The target was a GNAT family N-acetyltransferase from Ruoffia.

Target sequence, possibly one domain of the protein: MLINLVDKDPDVIKAVADLWLTVNLEVHDFVDPAYWTSHYDDVLSAFHEANMVLYQEDNRLLGFVGMTGDYIAGIFIEKESRHRGIGSQLLTYLKSQHKSLTLSVYSRNSQAIQFYKRHGFQFIEECLDEETQEREWLMTWTTT

Starting nanobody (VHH), numbered sequentially along the chain: EVQLVESGGGLVQAGGSLRLSCVASGITSSSSFMAWYRQPPGNERDWVATIIRRYTNYADSVKGRFTVSRDNAKNTLYLQMNSLEPEDTATYYCWDFRRFIWGQGTLVTVSS

Modelled complex:
Amino acid sequence: MLINLVDKDPDVIKAVADLWLTVNLEVHDFVDPAYWTSHYDDVLSAFHEANMVLYQEDNRLLGFVGMTGDYIAGIFIEKESRHRGIGSQLLTYLKSQHKSLTLSVYSRNSQAIQFYKRHGFQFIEECLDEETQEREWLMTWTTT
Amino acid sequence: EVQLVESGGGLVQAGGSLRLSCVASGITSSSSFMAWYRQPPGNERDWVATIIRRYTNYADSVKGRFTVSRDNAKNTLYLQMNSLEPEDTATYYCWDFRRFIWGQGTLVTVSS
Repeated sequence: MLINLVDKDPDVIKAVADLWLTVNLEVHDFVDPAYWTSHYDDVLSAFHEANMVLYQEDNRLLGFVGMTGDYIAGIFIEKESRHRGIGSQLLTYLKSQHKSLTLSVYSRNSQAIQFYKRHGFQFIEECLDEETQEREWLMTWTTT
Repeated sequence: EVQLVESGGGLVQAGGSLRLSCVASGITSSSSFMAWYRQPPGNERDWVATIIRRYTNYADSVKGRFTVSRDNAKNTLYLQMNSLEPEDTATYYCWDFRRFIWGQGTLVTVSS
């Protein structure tokens, strides 16, 4: 079930922050784990005011997307729930709400890059994330 | 420790202009992923503008009236607000959405 998070229940915010941490540690394992763990408290605090869309089943958080305007801060899917089209459902919903979408993806995350390409995102430029020293692709999608 | 401090808010007549500043301290460089939000009294925070490196985007309600820019030498993000309307009354926040840091806010009041 897709849910626009309007009422910022602290338990829900904690579940979102925990999933954010778990997925980054797993998927972005080429980044020092300390980078992710050091940001956890900031993430937990900041998500009270962030725009998020959740995917839940039976009161369990399976995935979410964080937004800054038209920028996708990230799509995070629980490991055991991947291959069920949750990421595609989140993106389809966002495309219905926005004329354009932008995101950054680490160039070493080939799977995410292919996912975004399949969903009509196009490469804009490569840049360096100075905090992690990893290269990223800035990608965009625009409605026709 | 990284902090964001907004300034430049105040009382202004409808049709007037203000420029807000957001100064970042405790970072070495590259606050390339920044946004402005605003919170009208008694309401949720609404997105206003985003700057990602040189690319900018705006909420429909402020397009053509507001301009976001950055001075990297001063680690300062700006929001130039022109043709202000009473509906623009809000506390304005800057947000670094790669470091997950909100500023403390600056109040803008637009009188009719």

All structures and binding outcomes here are computational predictions, and none has been measured.

## Mutant 1: R54S

R54S, in CDR2, was disfavored by the calculation relative to the starting design. The binder's Arg54 had formed a salt bridge with Glu125 on a target strand, whereas the short, neutral serine found no steady partner. Neighboring Tyr55 also gave up its hydrogen bond to Glu125 and engaged the target's Thr102 instead. Losing hold of that carboxylate probably explained the decline.

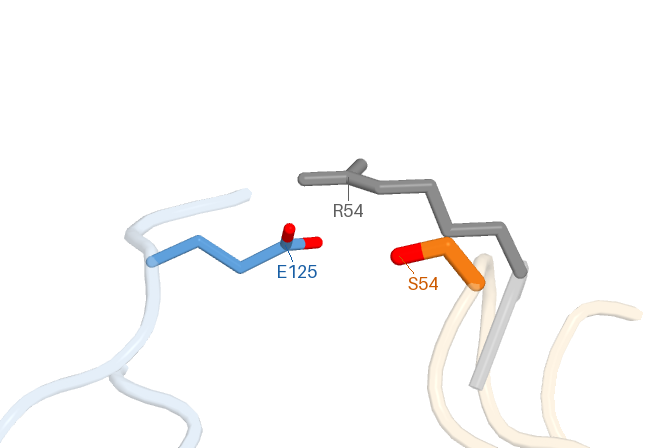
R54S beside the target's Glu125, with the old side chain in gray, the new one in orange and target residues in blue. Only one of the repeated predictions is pictured each time, with dashes for its possible hydrogen bonds; a bond that most other predictions lack is treated as absent in the text.

## Mutant 2: R54W, Y55K, F100N

The calculation strongly disfavored R54W, Y55K and F100N together. No reliable binding arrangement emerged, so only the old contacts could be read. In CDR2, Arg54 and Tyr55 had held the target's Glu125, with the tyrosine also covering Ile124 and Leu138. In CDR3, Phe100 had lain against the target's Trp20, Asp42, Val43 and Phe47, a largely hydrophobic patch that seemed ill suited to asparagine. No single substitution could be blamed.

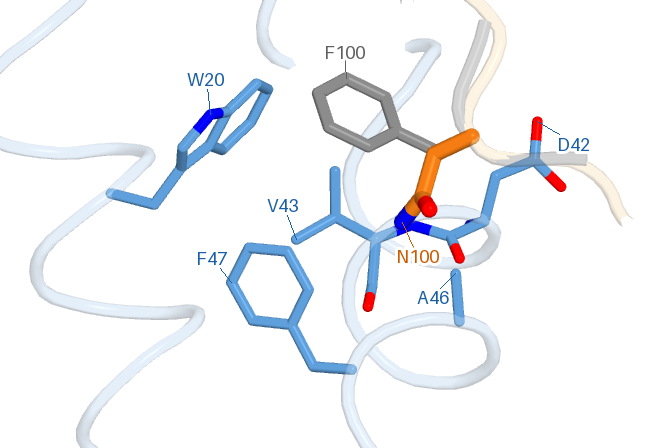
F100N overlaid on the earlier design's pose, with target residues Trp20, Asp42, Val43, Ala46 and Phe47.

## Mutant 3: F97L

F97L left the prediction essentially unchanged, and the starting design remained the incumbent. Leucine rested against the target's Thr68 and Tyr71 just as phenylalanine had, suggesting that this CDR3 position could do its job with a nonpolar side chain lacking a ring.

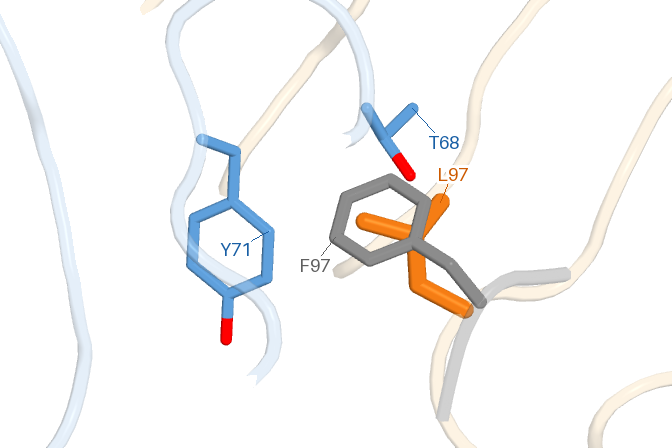
F97L next to the target's Thr68 and Tyr71.

## Mutant 4: A35I, R53T, F100G

Combining A35I, R53T and F100G was heavily disfavored. The binder's Ala35, in CDR1, had only grazed the target's Thr68, while Arg53 had leaned on Cys127. The mutant could not be placed on the target with confidence. Glycine removed the entire side chain that had covered the target's Trp20 and Val43, a plausible cause, although the other substitutions may have contributed.

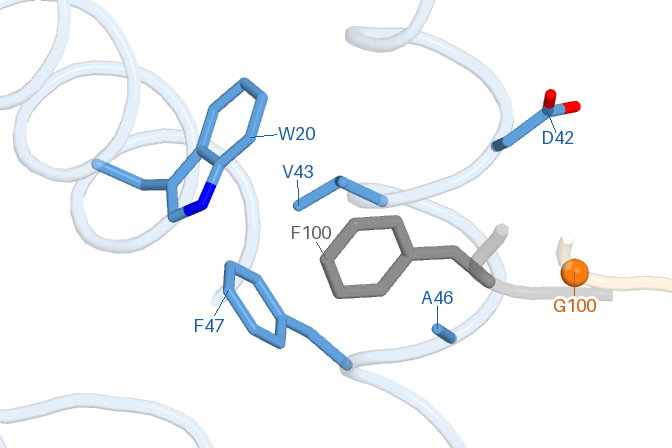
F100G with the target's Trp20, Asp42, Val43, Ala46 and Phe47.

## Mutant 5: I52Y, R54H, R98K

I52Y, R54H and R98K were jointly disfavored by a wide margin. In CDR2, Ile52 had touched the target's Tyr71 and Leu138, but the bulkier tyrosine kept only Leu138, and histidine at 54 lost the salt bridge to Glu125. In CDR3, Lys98 preserved arginine's salt bridges to the target's Asp129 and Glu136. The visible losses thus lay in CDR2, though this mutant could not separate the effects.

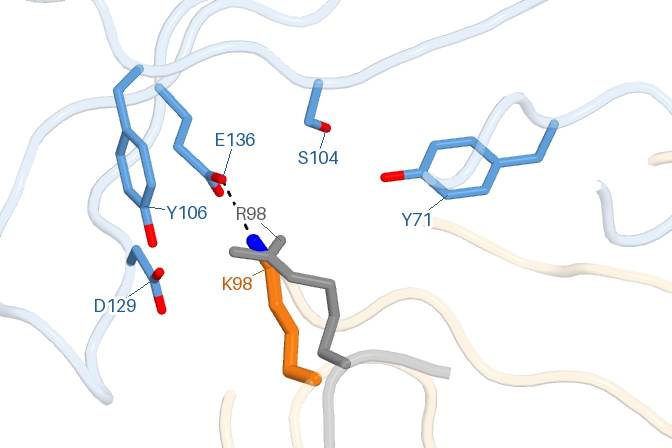
R98K among target residues Tyr71, Ser104, Tyr106, Asp129 and Glu136.

## Mutant 6: F100I

On its own, F100I was disfavored by the calculation. Isoleucine retained the target's Asp42 and Val43 and picked up Ala46, but no longer reached Trp20 or Phe47. The binder's framework Arg45 also lost its salt bridge to the target's Glu49. Hydrophobicity alone was apparently insufficient here, and the reach and flat face of phenylalanine seemed to matter.

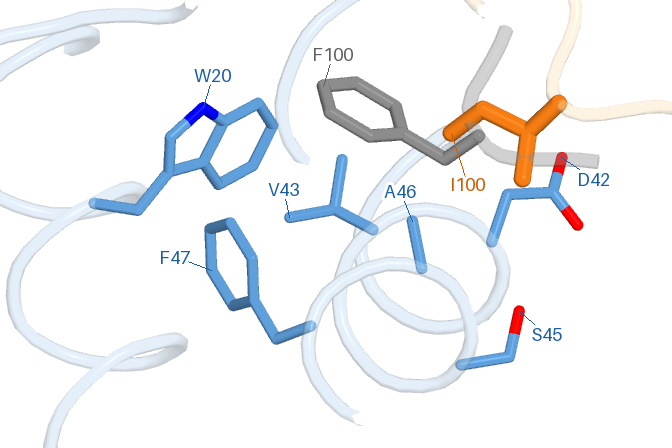
F100I against the target's Trp20, Asp42, Val43, Ser45, Ala46 and Phe47.

## Mutant 7: R98K

The calculation favored R98K alone, and this mutant became the incumbent. Lysine kept the salt bridges to the target's Asp129 and Glu136, added a hydrogen bond to Ser104, and made a backbone hydrogen bond with Tyr35. Its compact ammonium group may have fitted this acidic site better than arginine's broad guanidinium. In hindsight, the decline in mutant 5 probably came from the accompanying CDR2 substitutions.

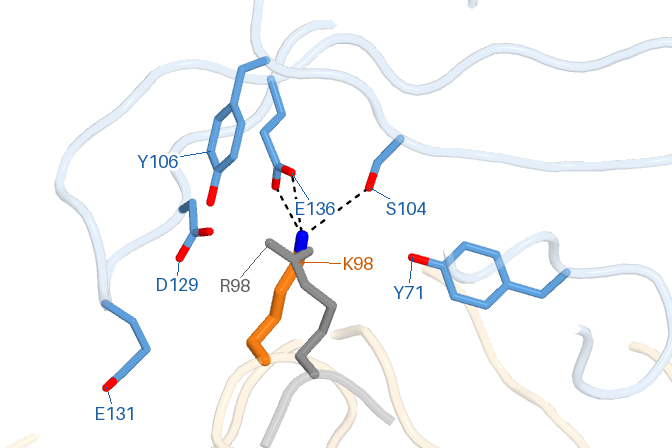
R98K with the target's Tyr71, Ser104, Tyr106, Asp129, Glu131 and Glu136.

## Mutant 8: K98F

K98F was sharply disfavored against the new incumbent, and no dependable pose was found. Phenylalanine could reproduce neither lysine's salt bridges to the target's Asp129 and Glu136 nor its hydrogen bond to Ser104. A nonpolar ring probably left those carboxylates without a partner.

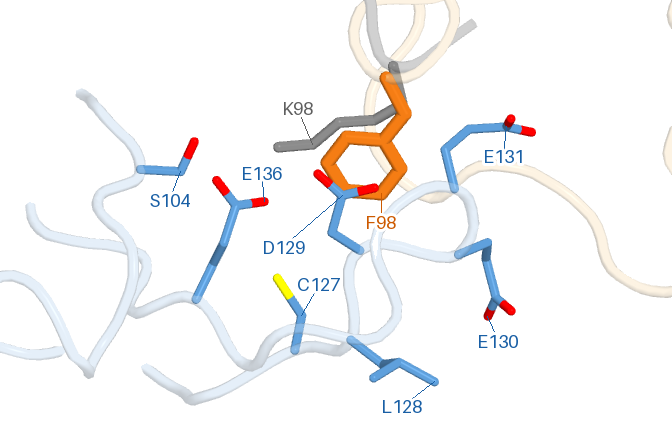
K98F near the target's Ser104, Cys127, Leu128, Asp129, Glu130, Glu131 and Glu136.

## Mutant 9: T28M, Y55W, K98F

The calculation also came down heavily against T28M, Y55W and K98F, again without a trustworthy pose. The binder's Thr28, in CDR1, had made no lasting contact, and Tyr55 had covered the target's Ile124 and Leu138. Since K98F alone had been enough for such a result, little could be learned about its companions.

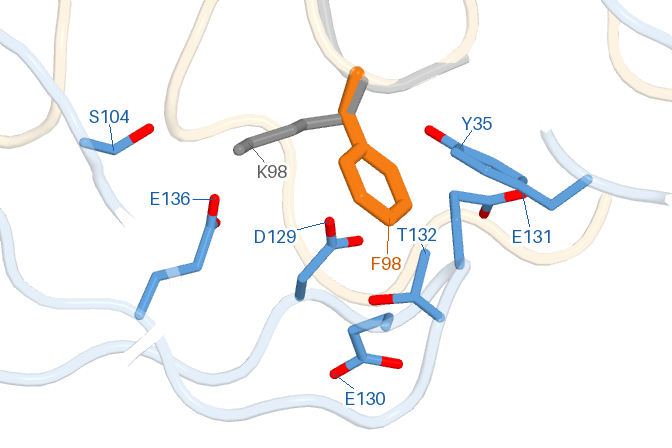
K98F superimposed on the earlier design's pose, with target residues including Tyr35, Ser104, Asp129, Glu131 and Glu136.

## Mutant 10: N57Q

N57Q was neither favored nor disfavored, and it was not carried forward. Like asparagine, glutamine at this CDR2 position hydrogen bonded to the side chain and backbone of Asp70 in a target loop. It also touched Gly69. The loop appeared to accept an amide of either length.

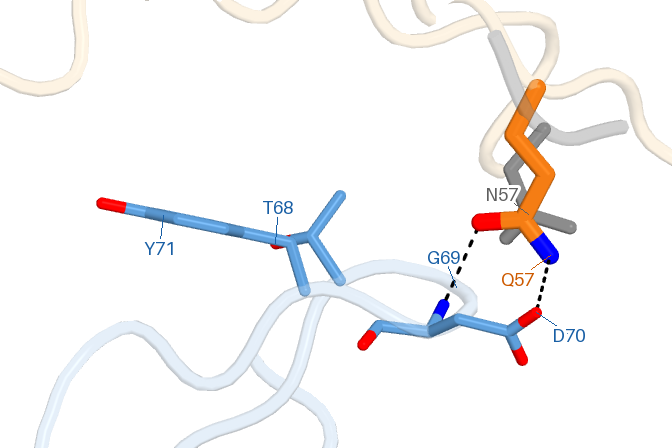
N57Q alongside the target's Thr68, Gly69, Asp70 and Tyr71.

## Mutant 11: T28S, F33L, F100V

T28S, F33L and F100V together were strongly disfavored. Binder position 28 stayed out of steady contact. In CDR1, Leu33 kept the target's Tyr71 but lost Ser104, which phenylalanine had reached. Val100 still met the target's His39, Asp42 and Val43, but fell short of Trp20 and Tyr35. That retreat from aromatic partners echoed F100I and made valine the likeliest cause, although it was not tested alone.

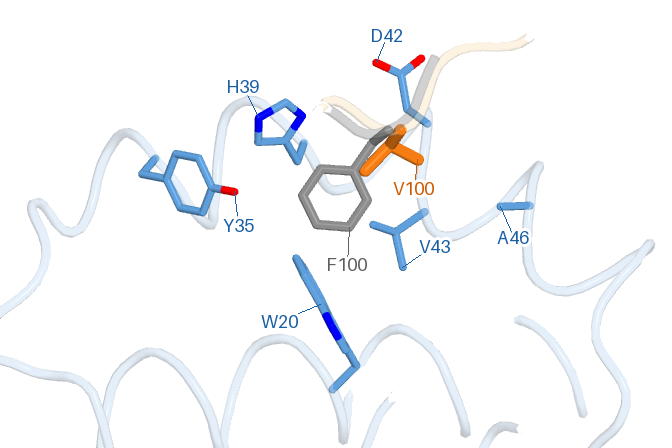
F100V with target residues Trp20, Tyr35, His39, Asp42, Val43 and Ala46.

## Mutant 12: K98M

A large predicted setback followed K98M, which yielded no convincing pose. Methionine resembles lysine in length and flexibility but carries no charge. Together with K98F, this suggested that the target's Asp129 and Glu136 needed a positive partner, and that filling the space was not enough.

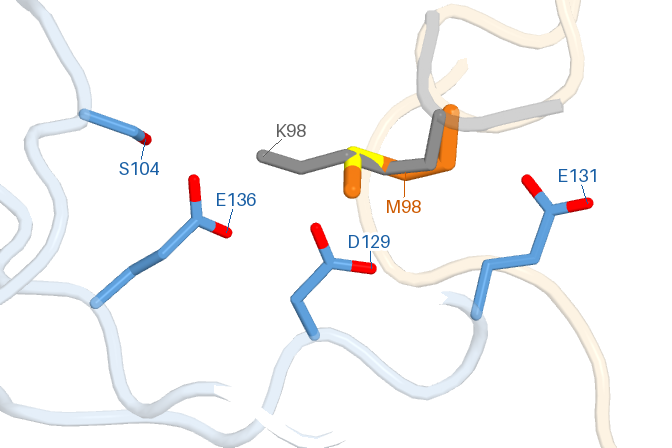
K98M beside the target's Ser104, Asp129, Glu131 and Glu136.

## Mutant 13: Y55V

Y55V was disfavored by the calculation. Tyrosine had lain across the target's Ile124 and Leu138, whereas valine made no persistent contact, and the binder's Asn57 lost a hydrogen bond to the target's Asp70. Valine was probably too short to reach this hydrophobic strand surface.

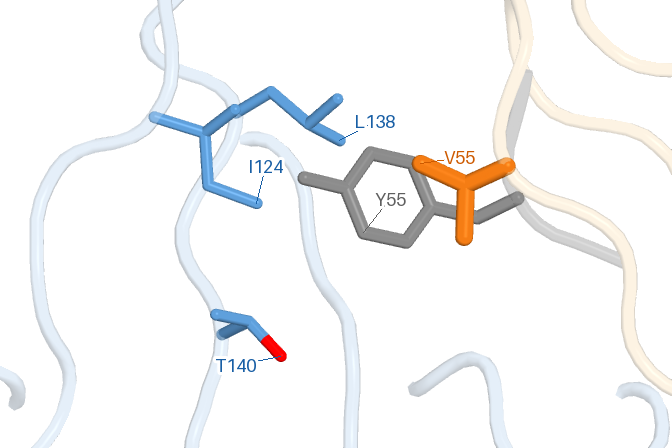
Y55V facing the target's Ile124, Leu138 and Thr140.

## Mutant 14: R54I, K98M, F100N

The calculation strongly disfavored R54I, K98M and F100N, and the binder shifted on the target. Ile54 touched the target's Glu125 and Leu138 but could form no salt bridge. Met98 left the acidic site for the target's Trp20, Tyr35, His39 and Val43, where Phe100 had sat, while Asn100 lay by Asp42, Ser45 and Ala46. The move fitted the idea that this patch prefers nonpolar groups, but the new contacts evidently did not replace the old.

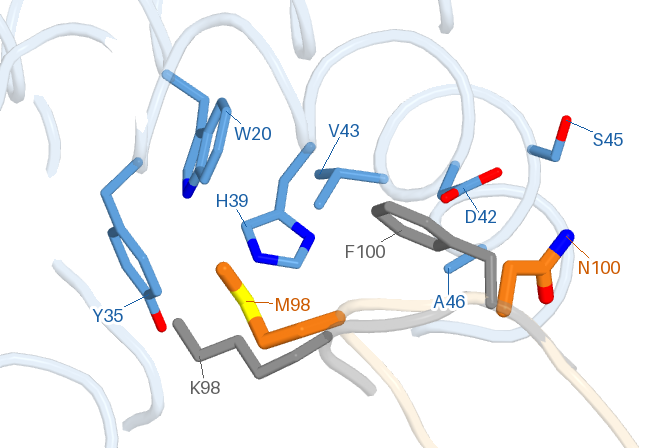
K98M and F100N, with the old binder laid onto the new pose, near the target's Trp20, Tyr35, His39, Asp42, Val43, Ser45 and Ala46.

## Mutant 15: R99K

R99K was favored by the calculation and joined R98K in the incumbent. Both arginine and lysine at this CDR3 position lay against Glu131 in a target loop and formed a salt bridge with it. The charge pairing survived, but the contacts did not explain the gain.

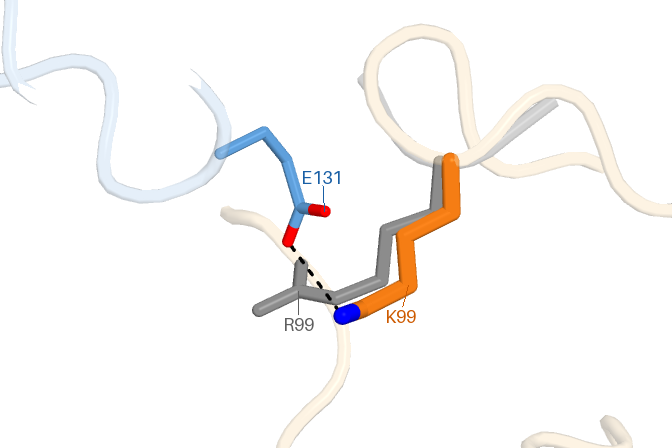
R99K next to the target's Glu131.

## Mutant 16: F33M, I52V, F97Y

The combination of F33M, I52V and F97Y was markedly disfavored. Phe33 had rested on the target's Tyr71, Ser104 and Cys127, whereas methionine only brushed the area. Val52 kept the target's Tyr71, and Tyr97 retained its packing while adding a hydrogen bond to Thr68. Meanwhile, the binder's framework Tyr37 lost both its hydrogen bond and its packing with Thr68. The new hydroxyl may have displaced an existing partner, but no substitution was isolated.

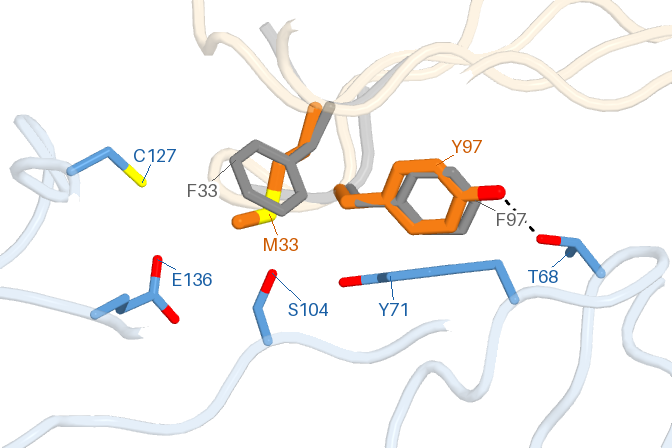
F33M and F97Y with the target's Thr68, Tyr71, Ser104, Cys127 and Glu136.

## Mutant 17: F33L, R53Y, Y55L

F33L, R53Y and Y55L were favored together, making this mutant the incumbent. Arg53 had paired with the target's Glu125 and touched Cys127 and Leu138. Tyrosine instead lay along Cys127 and Leu128 and hydrogen bonded to Glu136, plausibly suiting a strand with both nonpolar and acidic groups. Leu55 lost the target's Ile124 but kept Leu138, which valine had failed to reach.

Leu33 made only glancing contact, so close packing there seemed dispensable in this setting. The binder's Lys98 also gained a hydrogen bond to the target's Tyr106. Credit belonged to the three substitutions as a set.

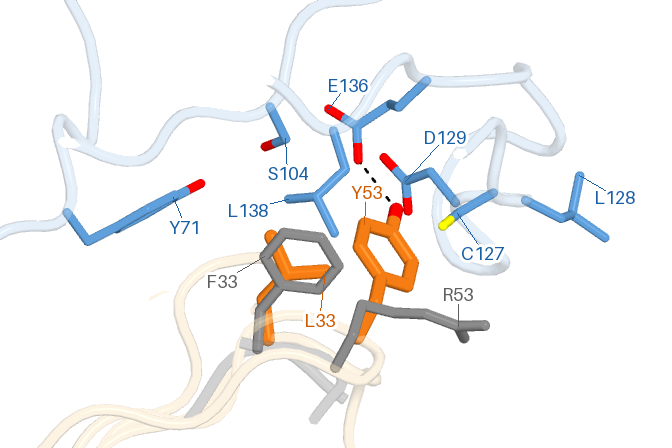
R53Y and F33L among the target's Tyr71, Ser104, Cys127, Leu128, Asp129, Glu136 and Leu138.

## What the target wants

The best design carried F33L, R53Y, Y55L, R98K and R99K. The calculation favored it far above the starting nanobody and modelled its interface with confidence.

Final sequence: EVQLVESGGGLVQAGGSLRLSCVASGITSSSSLMAWYRQPPGNERDWVATIIYRLTNYADSVKGRFTVSRDNAKNTLYLQMNSLEPEDTATYYCWDFKKFIWGQGTLVTVSS

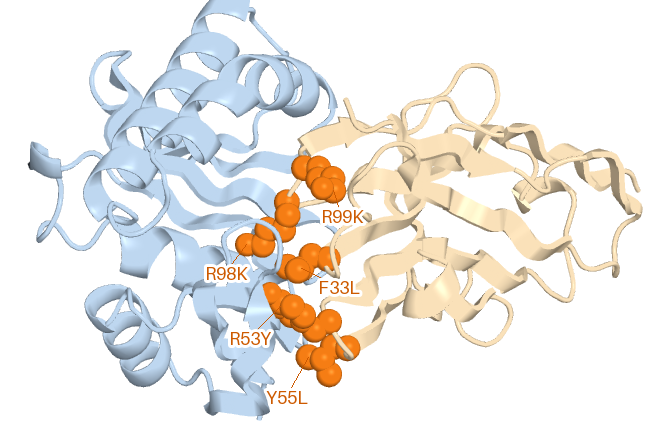
The final complex, with the target in pale blue, the binder in pale orange and side chains that differ from the start as orange spheres.

The predictions favor positive charges facing the target's acidic residues: binder position 98 against Asp129 and Glu136, 99 against Glu131, and 54 against Glu125. Lysine was preferred to arginine at 98 and 99, while every mutant that gave up Arg54 fared worse. They also favor phenylalanine at 100, reaching the target's Trp20, Tyr35, His39 and Val43.

Around these anchors, the modelled interface suits nonpolar binder residues at 52 and 97 against the target's Tyr71, a side chain at 55 long enough to reach Leu138, and an amide at 57 for Asp70. Tyrosine at 53 fits along the target's Cys127 and Leu128, though it was tested only in combination. The binder's framework Tyr37 and Trp47, with Thr50, cover the target's Thr68.

The changes to avoid, by these predictions, are removing the charge at binder position 98 or 54, putting a smaller or polar residue at 100, and shortening 55 to valine.